# Changes to a nanobody designed against an ABM domain protein

The target is an ABM domain-containing protein from Chloroflexota, and the sequence used may be just one domain of it. The site combines a helical patch, a loop and a β-strand.

Target sequence: MPQINVLFRVKVKAGREDEFYKLAGEMGRSTRAEDEGCITFTYHRHTRDPNDFFLYEQWRDREALQAHLDRLKEVYGPVSEGDFLPASLMDFWDDVQVDMYNVVD

Starting nanobody: QVQLVESGGGSVQAGGSLRLSCAASGRTEDILVMAWFRQAPGKERENVAVIFVLTGGTYYAESVKGRFTISRDNAKNTVYLQMNSLKPEDTAVYYCAAADNIPRRNGVLESYDYWGQGTQVTVSS

Co-folded model of the target and the binder:
């Protein structure tokens, strides 16, 4: 199974930026510590636009990524209709974009 | 490349049910979202249902909510559309679509990279 490399971009709703900043840091630390197969999982906040974040993540394989997503549902609750991540996470964001990449060697 | 092949279309009387299948093959490991669209005669192609592959999240067009169910068999790379309580207005060619990204909130046809050839569903009164 090939390595999974993902760029996850979000725009945080007005007034939720600092709350999400703290959550993003906590989630990053938890994911790196607890989710087997996590190679990279780090949120970044834009230097000027406080609502603009991206997460760069790398997973050993698709099974590792799937296990992480299953754990997110256990921690943050169910995925609602129309959403692809738990509603409590999706509720932070006005926009979400997910793109996959191959490593250039 | 990803190839999508639909099956299960046909004719049914109003109130009946049909189950469509979409089998994906090729480089399927990068697919993040699969969807069903339909195009009735004289109308533009419209989204019917979406499934987000990794989390199982779903979306339905208002016109089919409560009647149609999208589901996926992870082991087989196959997506299904269970269509119950069919109406003549559901008559259309149904298309399977897939993408290797999550479309922005207002994503439309251009957001999907791969398309099947379509399967006809005809609902008679």
């Amino acid at each position: 199974m090939p390595q999974i490399n993902v760029l996850f971009r979000v725009k945080v709703k007005a007034g939720r930026e600092d709350e999400f900043y703290k959550l993003a840091g906590e989630m990053g630390r938890s994911t790196r510590a607890e989710d087997e197969g996590c190679i990279t999982f780090t949120y970044h906040r834009h230097t000027r636009d406080p609502n603009d974040f991206f997460l760069y993540e790398q997973w050993r394989d698709r099974e590792a990524l799937q296990a992480h997503l299953d754990r997110l549902k256990e921690v943050y609750g169910p995925v609602s209709e129309g959403d692809f991540l738990p509603a409590s996470l999706m509720d932070f964001w006005d926009d979400v974009q997910v793109d996959m990449y191959n490593v250039v060697d | 490349q990803v190839q999508l092949v639909e099956s299960g279309g046909g004719s049914v009387q109003a109130g009946g049910s049909l189950r469509l299948s979409c089998a994906a093959s090729g480089r399927t490991e990068d697919i993040l979202v699969m969807a069903w669209f339909r195009q009735a005669p004289g109308k533009e192609r419209e989204n019917v249902a979406v499934i987000f592959v990794l989390t199982g999240g779903t979306y339905y067009a208002e016109s089919v909510k409560g009647r149609f169910t999208i589901s996926r068999d992870n082991a087989k790379n196959t997506v299904y559309l269970q269509m119950n309580s069919l109406k003549p207005e559901d008559t259309a060619v149904y298309y399977c679509a897939a993408a290797d990204n999550i479309p922005r909130r207002n994503g439309v046809l251009e957001s999907y990279d791969y398309w099947g050839q379509g399967t006809q569903v005809t609902v008679s009164s």

Nothing here was measured at the bench: every structure and every outcome is a computer prediction. Residues are numbered sequentially along each chain, not by an antibody scheme.

At the start, the binder's CDR1 lies by the target's Arg62 and Met100, CDR2 spans the helix around Leu69 and the loop around Phe84, and CDR3 meets the strand around Val98. Each mutant is made from, and compared with, the best design so far, called the reference.

## G57P/Y59F

What happens when CDR2 takes a proline at 57 and a phenylalanine at 59?

The pair is computed to be strongly unfavorable. In the reference, Gly57 grazes the target's Val79 and Asp83, and Tyr59 rests against its Gly82. The mutant has no reliably predicted placement, so its contacts cannot be read. Proline may forbid a backbone shape that glycine allows, but the loss of the tyrosine hydroxyl could also matter.

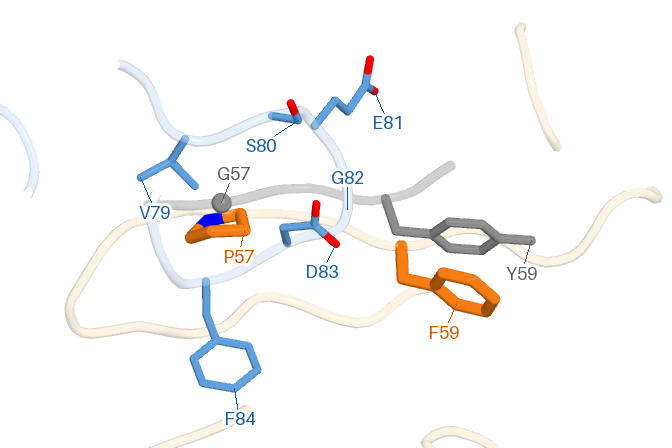
G57P/Y59F beside target residues Val79 to Phe84, with old side chains in gray, new ones in orange and the target's residues in blue. In every panel, a dashed line is a polar contact in that particular model; only those that persist from model to model count as bonds in the text.

## R104M

How does methionine compare with arginine at 104 in CDR3?

It is computed to be strongly favorable, and becomes the reference. Arg104 forms a salt bridge with the target's Asp95 and a hydrogen bond with Gln97. Met104 instead lies against Phe84 and Val96 and pairs its backbone with Val96. The binder's Asn106 gains a backbone pairing with the target's Asp94 and a hydrogen bond to Asp95, while its Leu54 leaves the target's Leu65. A nonpolar side chain probably seats CDR3 better along the strand, outweighing the lost charge pair.

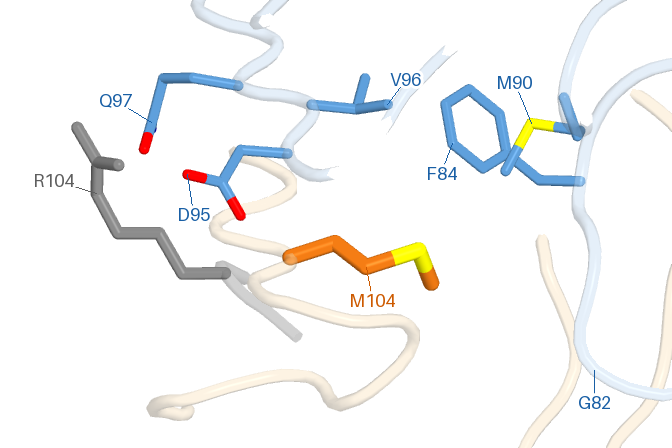
R104M with target residues including Phe84, Met90, Asp95, Val96 and Gln97.

## V53F/R105K

What comes of phenylalanine at 53 together with lysine at 105?

The result is computed to be neutral, so the reference stays. The binder's Val53 only brushes the target's Arg62, and Phe53 finds no lasting partner. Lys105 leans on the target's Asp95 just as Arg105 does, keeping a long, positive side chain beside an acidic one.

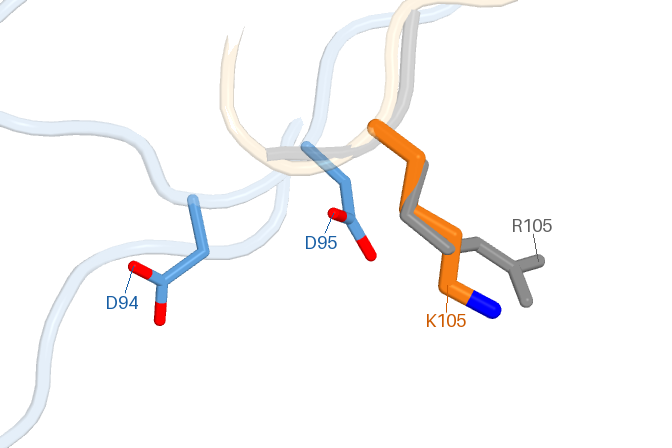
R105K beside the target's Asp94 and Asp95.

## P103V

What does valine do in place of the CDR3 proline?

This change is computed to be favorable and is carried forward. Pro103 makes only glancing contact with the target's Val96 and Gln97, whereas Val103 settles against Gln97. Valine suits an extended backbone, which plausibly helps between binder residues 102 and 104, both paired with the target's strand.

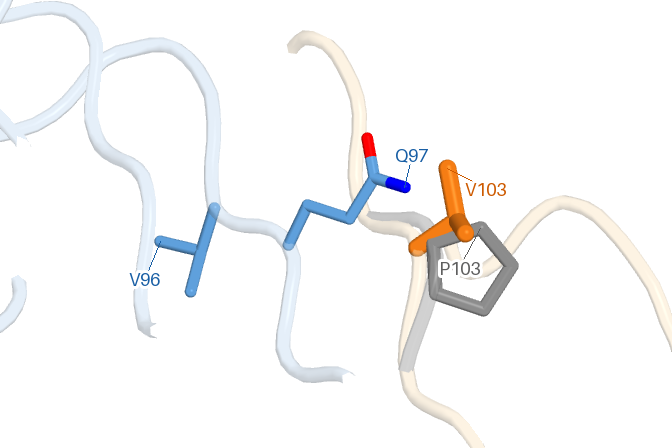
P103V next to the target's Val96 and Gln97.

## I102Q

How does the design respond to glutamine at 102?

The response is computed to be strongly unfavorable. Ile102 touches the target's Phe84 and Val98 and pairs its backbone with Val98. Gln102 retains the Val98 contacts but loses Phe84. Elsewhere, the binder's Glu29 lets go of the target's Arg62, and its Leu54 of Gln66 and Leu69. A polar amide seems a poor fit for this hydrophobic spot, with effects that spread to the other CDRs.

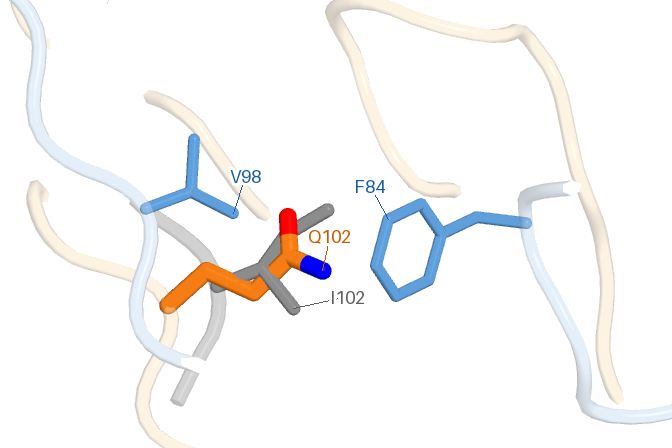
I102Q with the target's Phe84 and Val98.

## I31L

Does it matter whether CDR1 has isoleucine or leucine at 31?

The swap is computed to make no real difference and is not kept. The binder's Ile31 has a backbone hydrogen bond to the target's Arg62 in the starting design, but in the current reference it has no persistent contact. Neither does the chemically similar Leu31.

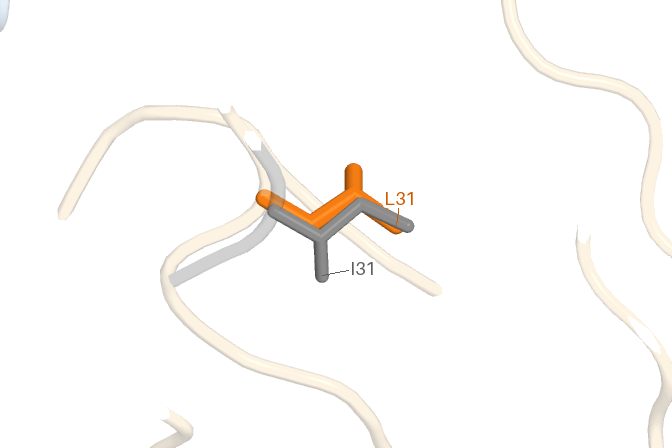
I31L, with no target residue near enough to be drawn.

## E110V/S111N

What follows from valine at 110 and asparagine at 111, late in CDR3?

Together they are computed to be favorable, and the mutant becomes the reference. Neither position touches the target consistently, before or after, so contacts do not explain the gain. Removing a negative charge from a binder facing an acidic site might help, as might an altered loop shape, but neither change can be credited alone.

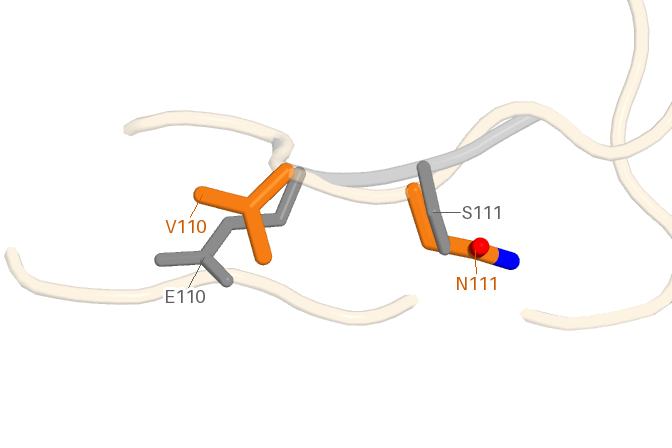
E110V/S111N, with no target residue close enough to show.

## T58Y

What is the effect of tyrosine at 58 in CDR2?

The effect is computed to be neutral, and threonine stays. Thr58 pairs its backbone with the target's Gly82. Tyr58 preserves that bond and adds a contact with Glu81, which apparently contributes little.

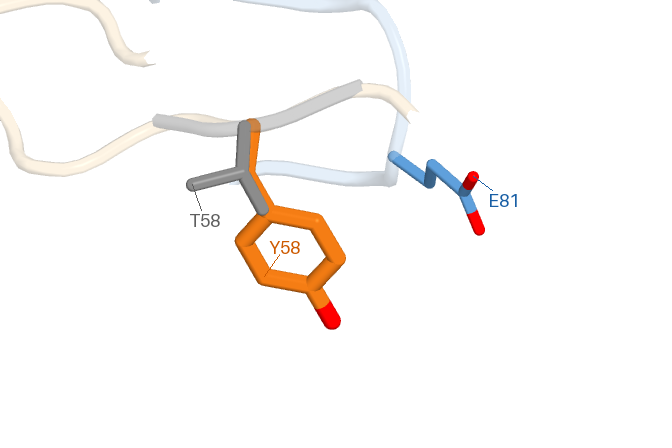
T58Y beside the target's Glu81.

## V103Y

How does tyrosine fare in place of valine at 103?

It is computed to be unfavorable, so valine remains. Both side chains lie against the target's Gln97, but with Tyr103 the binder's Asn101 loses its hydrogen bond to the target's Asp99. The bulky ring may disturb the fit of neighboring CDR3 residues along the strand.

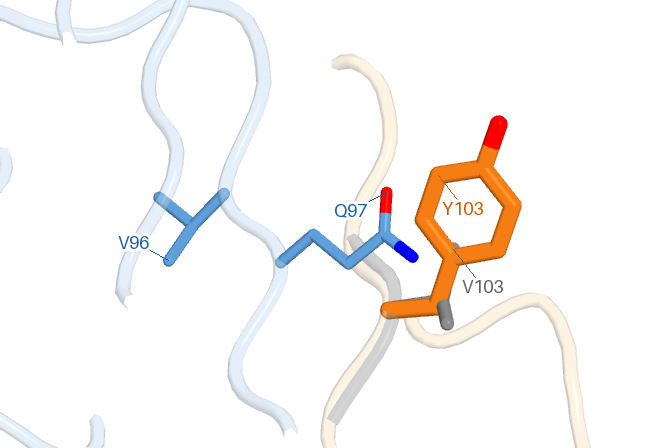
V103Y with the target's Val96 and Gln97.

## T58H

And what about histidine at 58?

Histidine is computed to be neither favorable nor unfavorable, leaving the reference as it is. His58 makes the same backbone bond to the target's Gly82 as Thr58. With threonine, tyrosine and histidine performing alike, this position seems to work through its main chain.

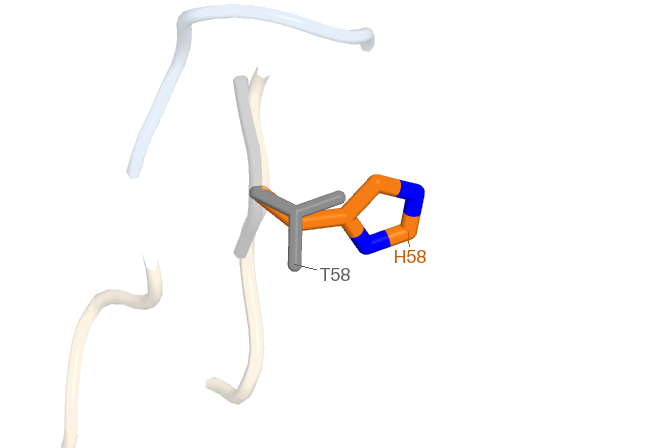
T58H, with no target residue within drawing range.

## F52N/N106E

What happens with asparagine at 52 and glutamate at 106?

The combination is computed to be strongly unfavorable. The binder's Phe52 covers the target's Asp83 and Phe84, while Asn52 reaches only Phe84. Glu106 keeps the backbone pairing with the target's Asp94 but drops the bond to Asp95. The binder's Thr55 also loses its contact with Leu69 and its hydrogen bonds to Lys73 and Phe84. Either the missing ring or an acid placed near aspartates could be responsible, and this mutant cannot separate them.

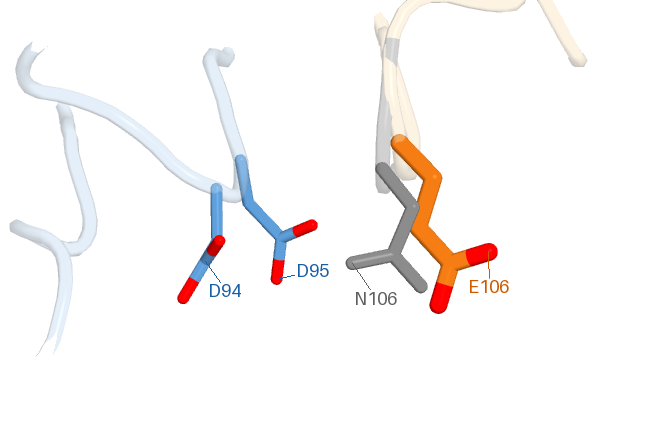
N106E beside the target's Asp94 and Asp95.

## M104W

What does tryptophan do at 104?

The change is computed to be neutral and is not adopted. In the current reference, Met104 nestles against the target's Phe84 and Met90 and pairs its backbone with Val96. Trp104 keeps all this and also touches Asp94, Asp95 and Val96, but the binder's Asn106 loses its bond to Asp95. The spot appears to accept a large hydrophobic side chain without rewarding the extra size.

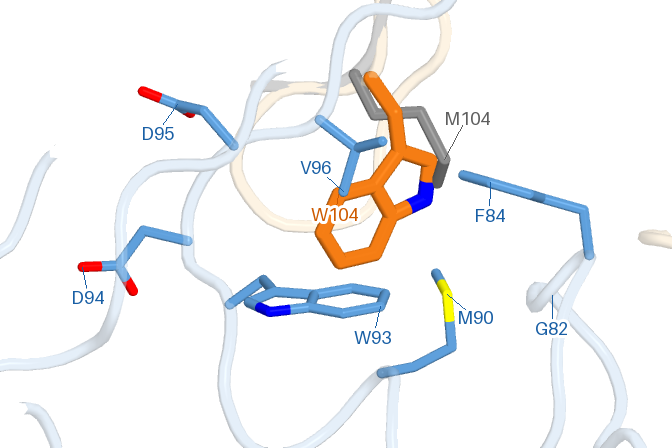
M104W among target residues including Phe84, Met90 and Trp93 to Val96.

## L32F

How does phenylalanine compare with leucine at 32 in CDR1?

The mutant is computed to be unfavorable and is set aside. Leu32 now touches just the target's Met100. Phe32 reaches Val98 as well, and the binder's Leu54 regains the target's Leu65. These added contacts do not account for the decline, though a rigid ring may fit less comfortably than leucine.

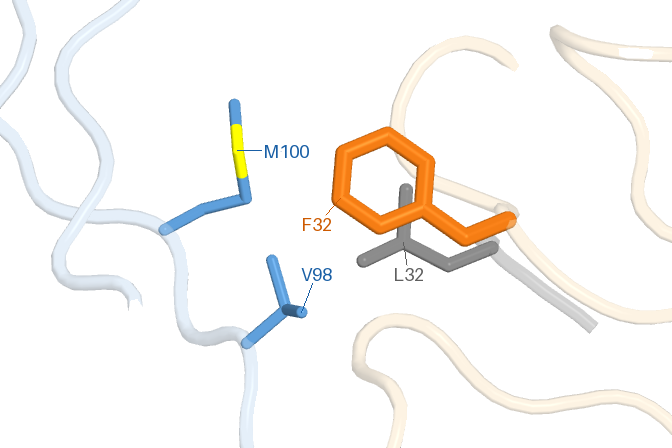
L32F with the target's Val98 and Met100.

## F52N

What does asparagine at 52 do by itself?

Alone, it is computed to be strongly unfavorable, so it would suffice to explain the decline of F52N/N106E; the effect of N106E remains unknown. Asn52 again keeps the target's Phe84 and loses Asp83. Hydrogen bonds also vanish from the binder's Leu54 to Gln66, and from its Thr55 to Lys73 and Phe84. The ring probably braces CDR2 against the target's loop, positioning its neighbors.

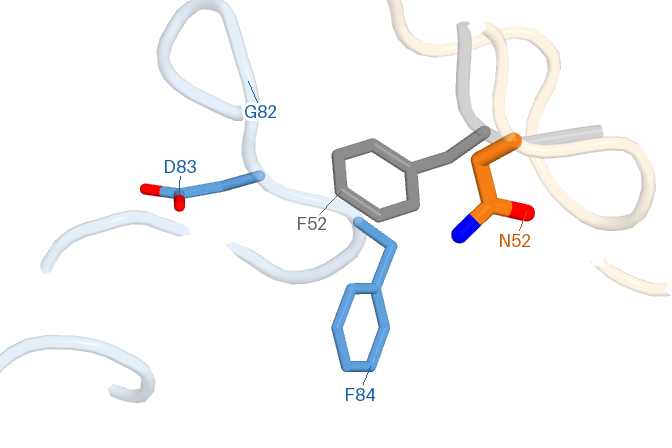
F52N beside the target's Gly82, Asp83 and Phe84.

## F52Y

And how does tyrosine behave at 52?

Tyrosine is computed to be on a par with phenylalanine, which is retained. Tyr52 lies over the target's Asp83 and Phe84 in the same way. This supports the idea that the aromatic ring matters here, while an added hydroxyl is tolerated.

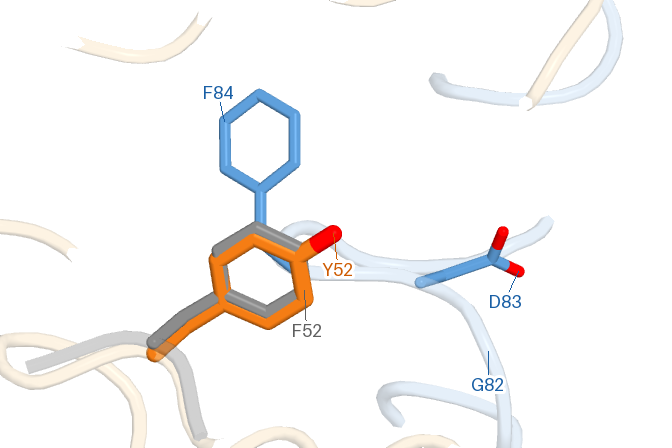
F52Y with the target's Gly82, Asp83 and Phe84.

## L54P/G107A

What results from proline at 54 combined with alanine at 107?

These changes are computed to be strongly unfavorable. The binder's Pro54 keeps the backbone hydrogen bond to the target's Gln66 but loses leucine's contact with Leu69. Ala107, like Gly107, merely skims the target's Asp94. Lost hydrophobic contact with the helix is a plausible cause, although both changes restrict the backbone and neither is tested alone.

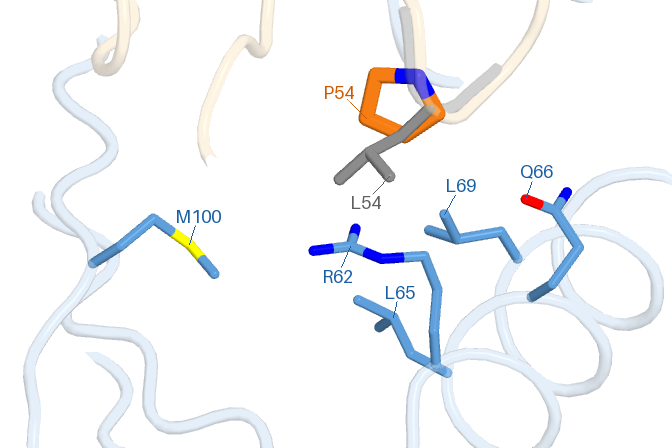
L54P with the target's Arg62, Leu65, Gln66, Leu69 and Met100.

## T55E

What does glutamate do at 55 in CDR2?

It is computed to leave the design about level, and is not carried forward. Thr55 sits against the target's Leu69 and Phe84, with hydrogen bonds to Lys73 and the Phe84 backbone. Glu55 keeps the packing without those bonds, while the binder's Leu54 gains contact with the target's Arg62. The bonds therefore seem dispensable when the packing survives.

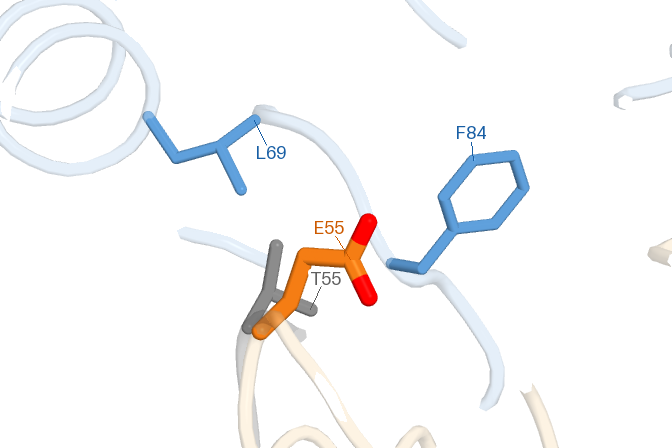
T55E by the target's Leu69 and Phe84.

## Y59R

How does arginine serve in place of tyrosine at 59?

The outcome is computed to be neutral, and the reference holds. Arg59 rests on the target's Gly82, as Tyr59 does, and adds a hydrogen bond to its backbone. Meanwhile the binder's Met104 loses contact with the target's Phe84, so gain and loss may cancel.

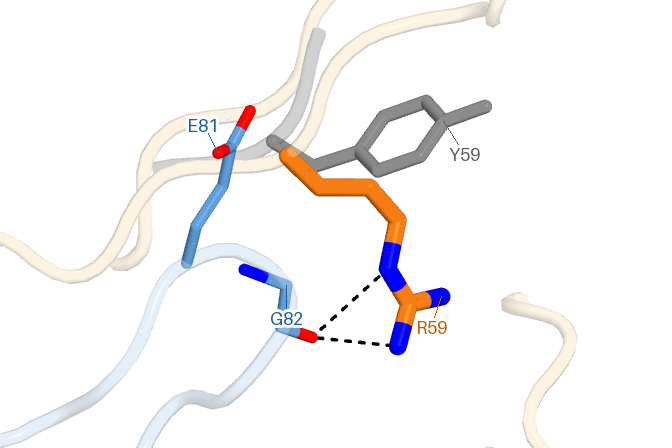
Y59R beside the target's Glu81 and Gly82.

## The resulting design

The best design carries P103V/R104M/E110V/S111N. Relative to the start it is computed to be strongly favorable, with a confidently predicted interface.

Final nanobody: QVQLVESGGGSVQAGGSLRLSCAASGRTEDILVMAWFRQAPGKERENVAVIFVLTGGTYYAESVKGRFTISRDNAKNTVYLQMNSLKPEDTAVYYCAAADNIVMRNGVLVNYDYWGQGTQVTVSS

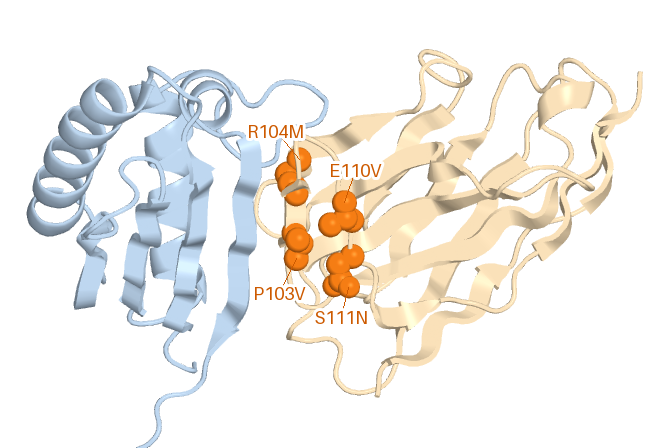
The whole final complex, with the target in pale blue, the binder in pale orange and side chains that differ from the start as orange spheres.

## What does this target want from a binder?

The predictions favor hydrophobic side chains around the target's Phe84: an aromatic ring at binder position 52, isoleucine at 102, and methionine or tryptophan at 104. They also favor a CDR3 whose backbone pairs with the target's Val98, Val96 and Asp94 through positions 102, 104 and 106, with a compact valine at 103.

In the favored design, the binder's Leu54 and Thr55 cover the target's Leu69, its Leu32 meets Met100, and its framework Lys65 forms a salt bridge with Glu81. Binder positions 31, 55, 58 and 59 tolerate the alternatives tried. Val110 and Asn111 are favored as a pair, despite lying away from the interface.

The predictions argue against small or medium polar amides at 52 and 102, arginine at 104, proline or tyrosine at 103, and phenylalanine at 32. Both mutants that put proline into CDR2 fare badly, though each carries another change. Extra contacts alone are not enough: what the predictions favor is hydrophobic cover that leaves the backbone pairing and neighboring contacts intact.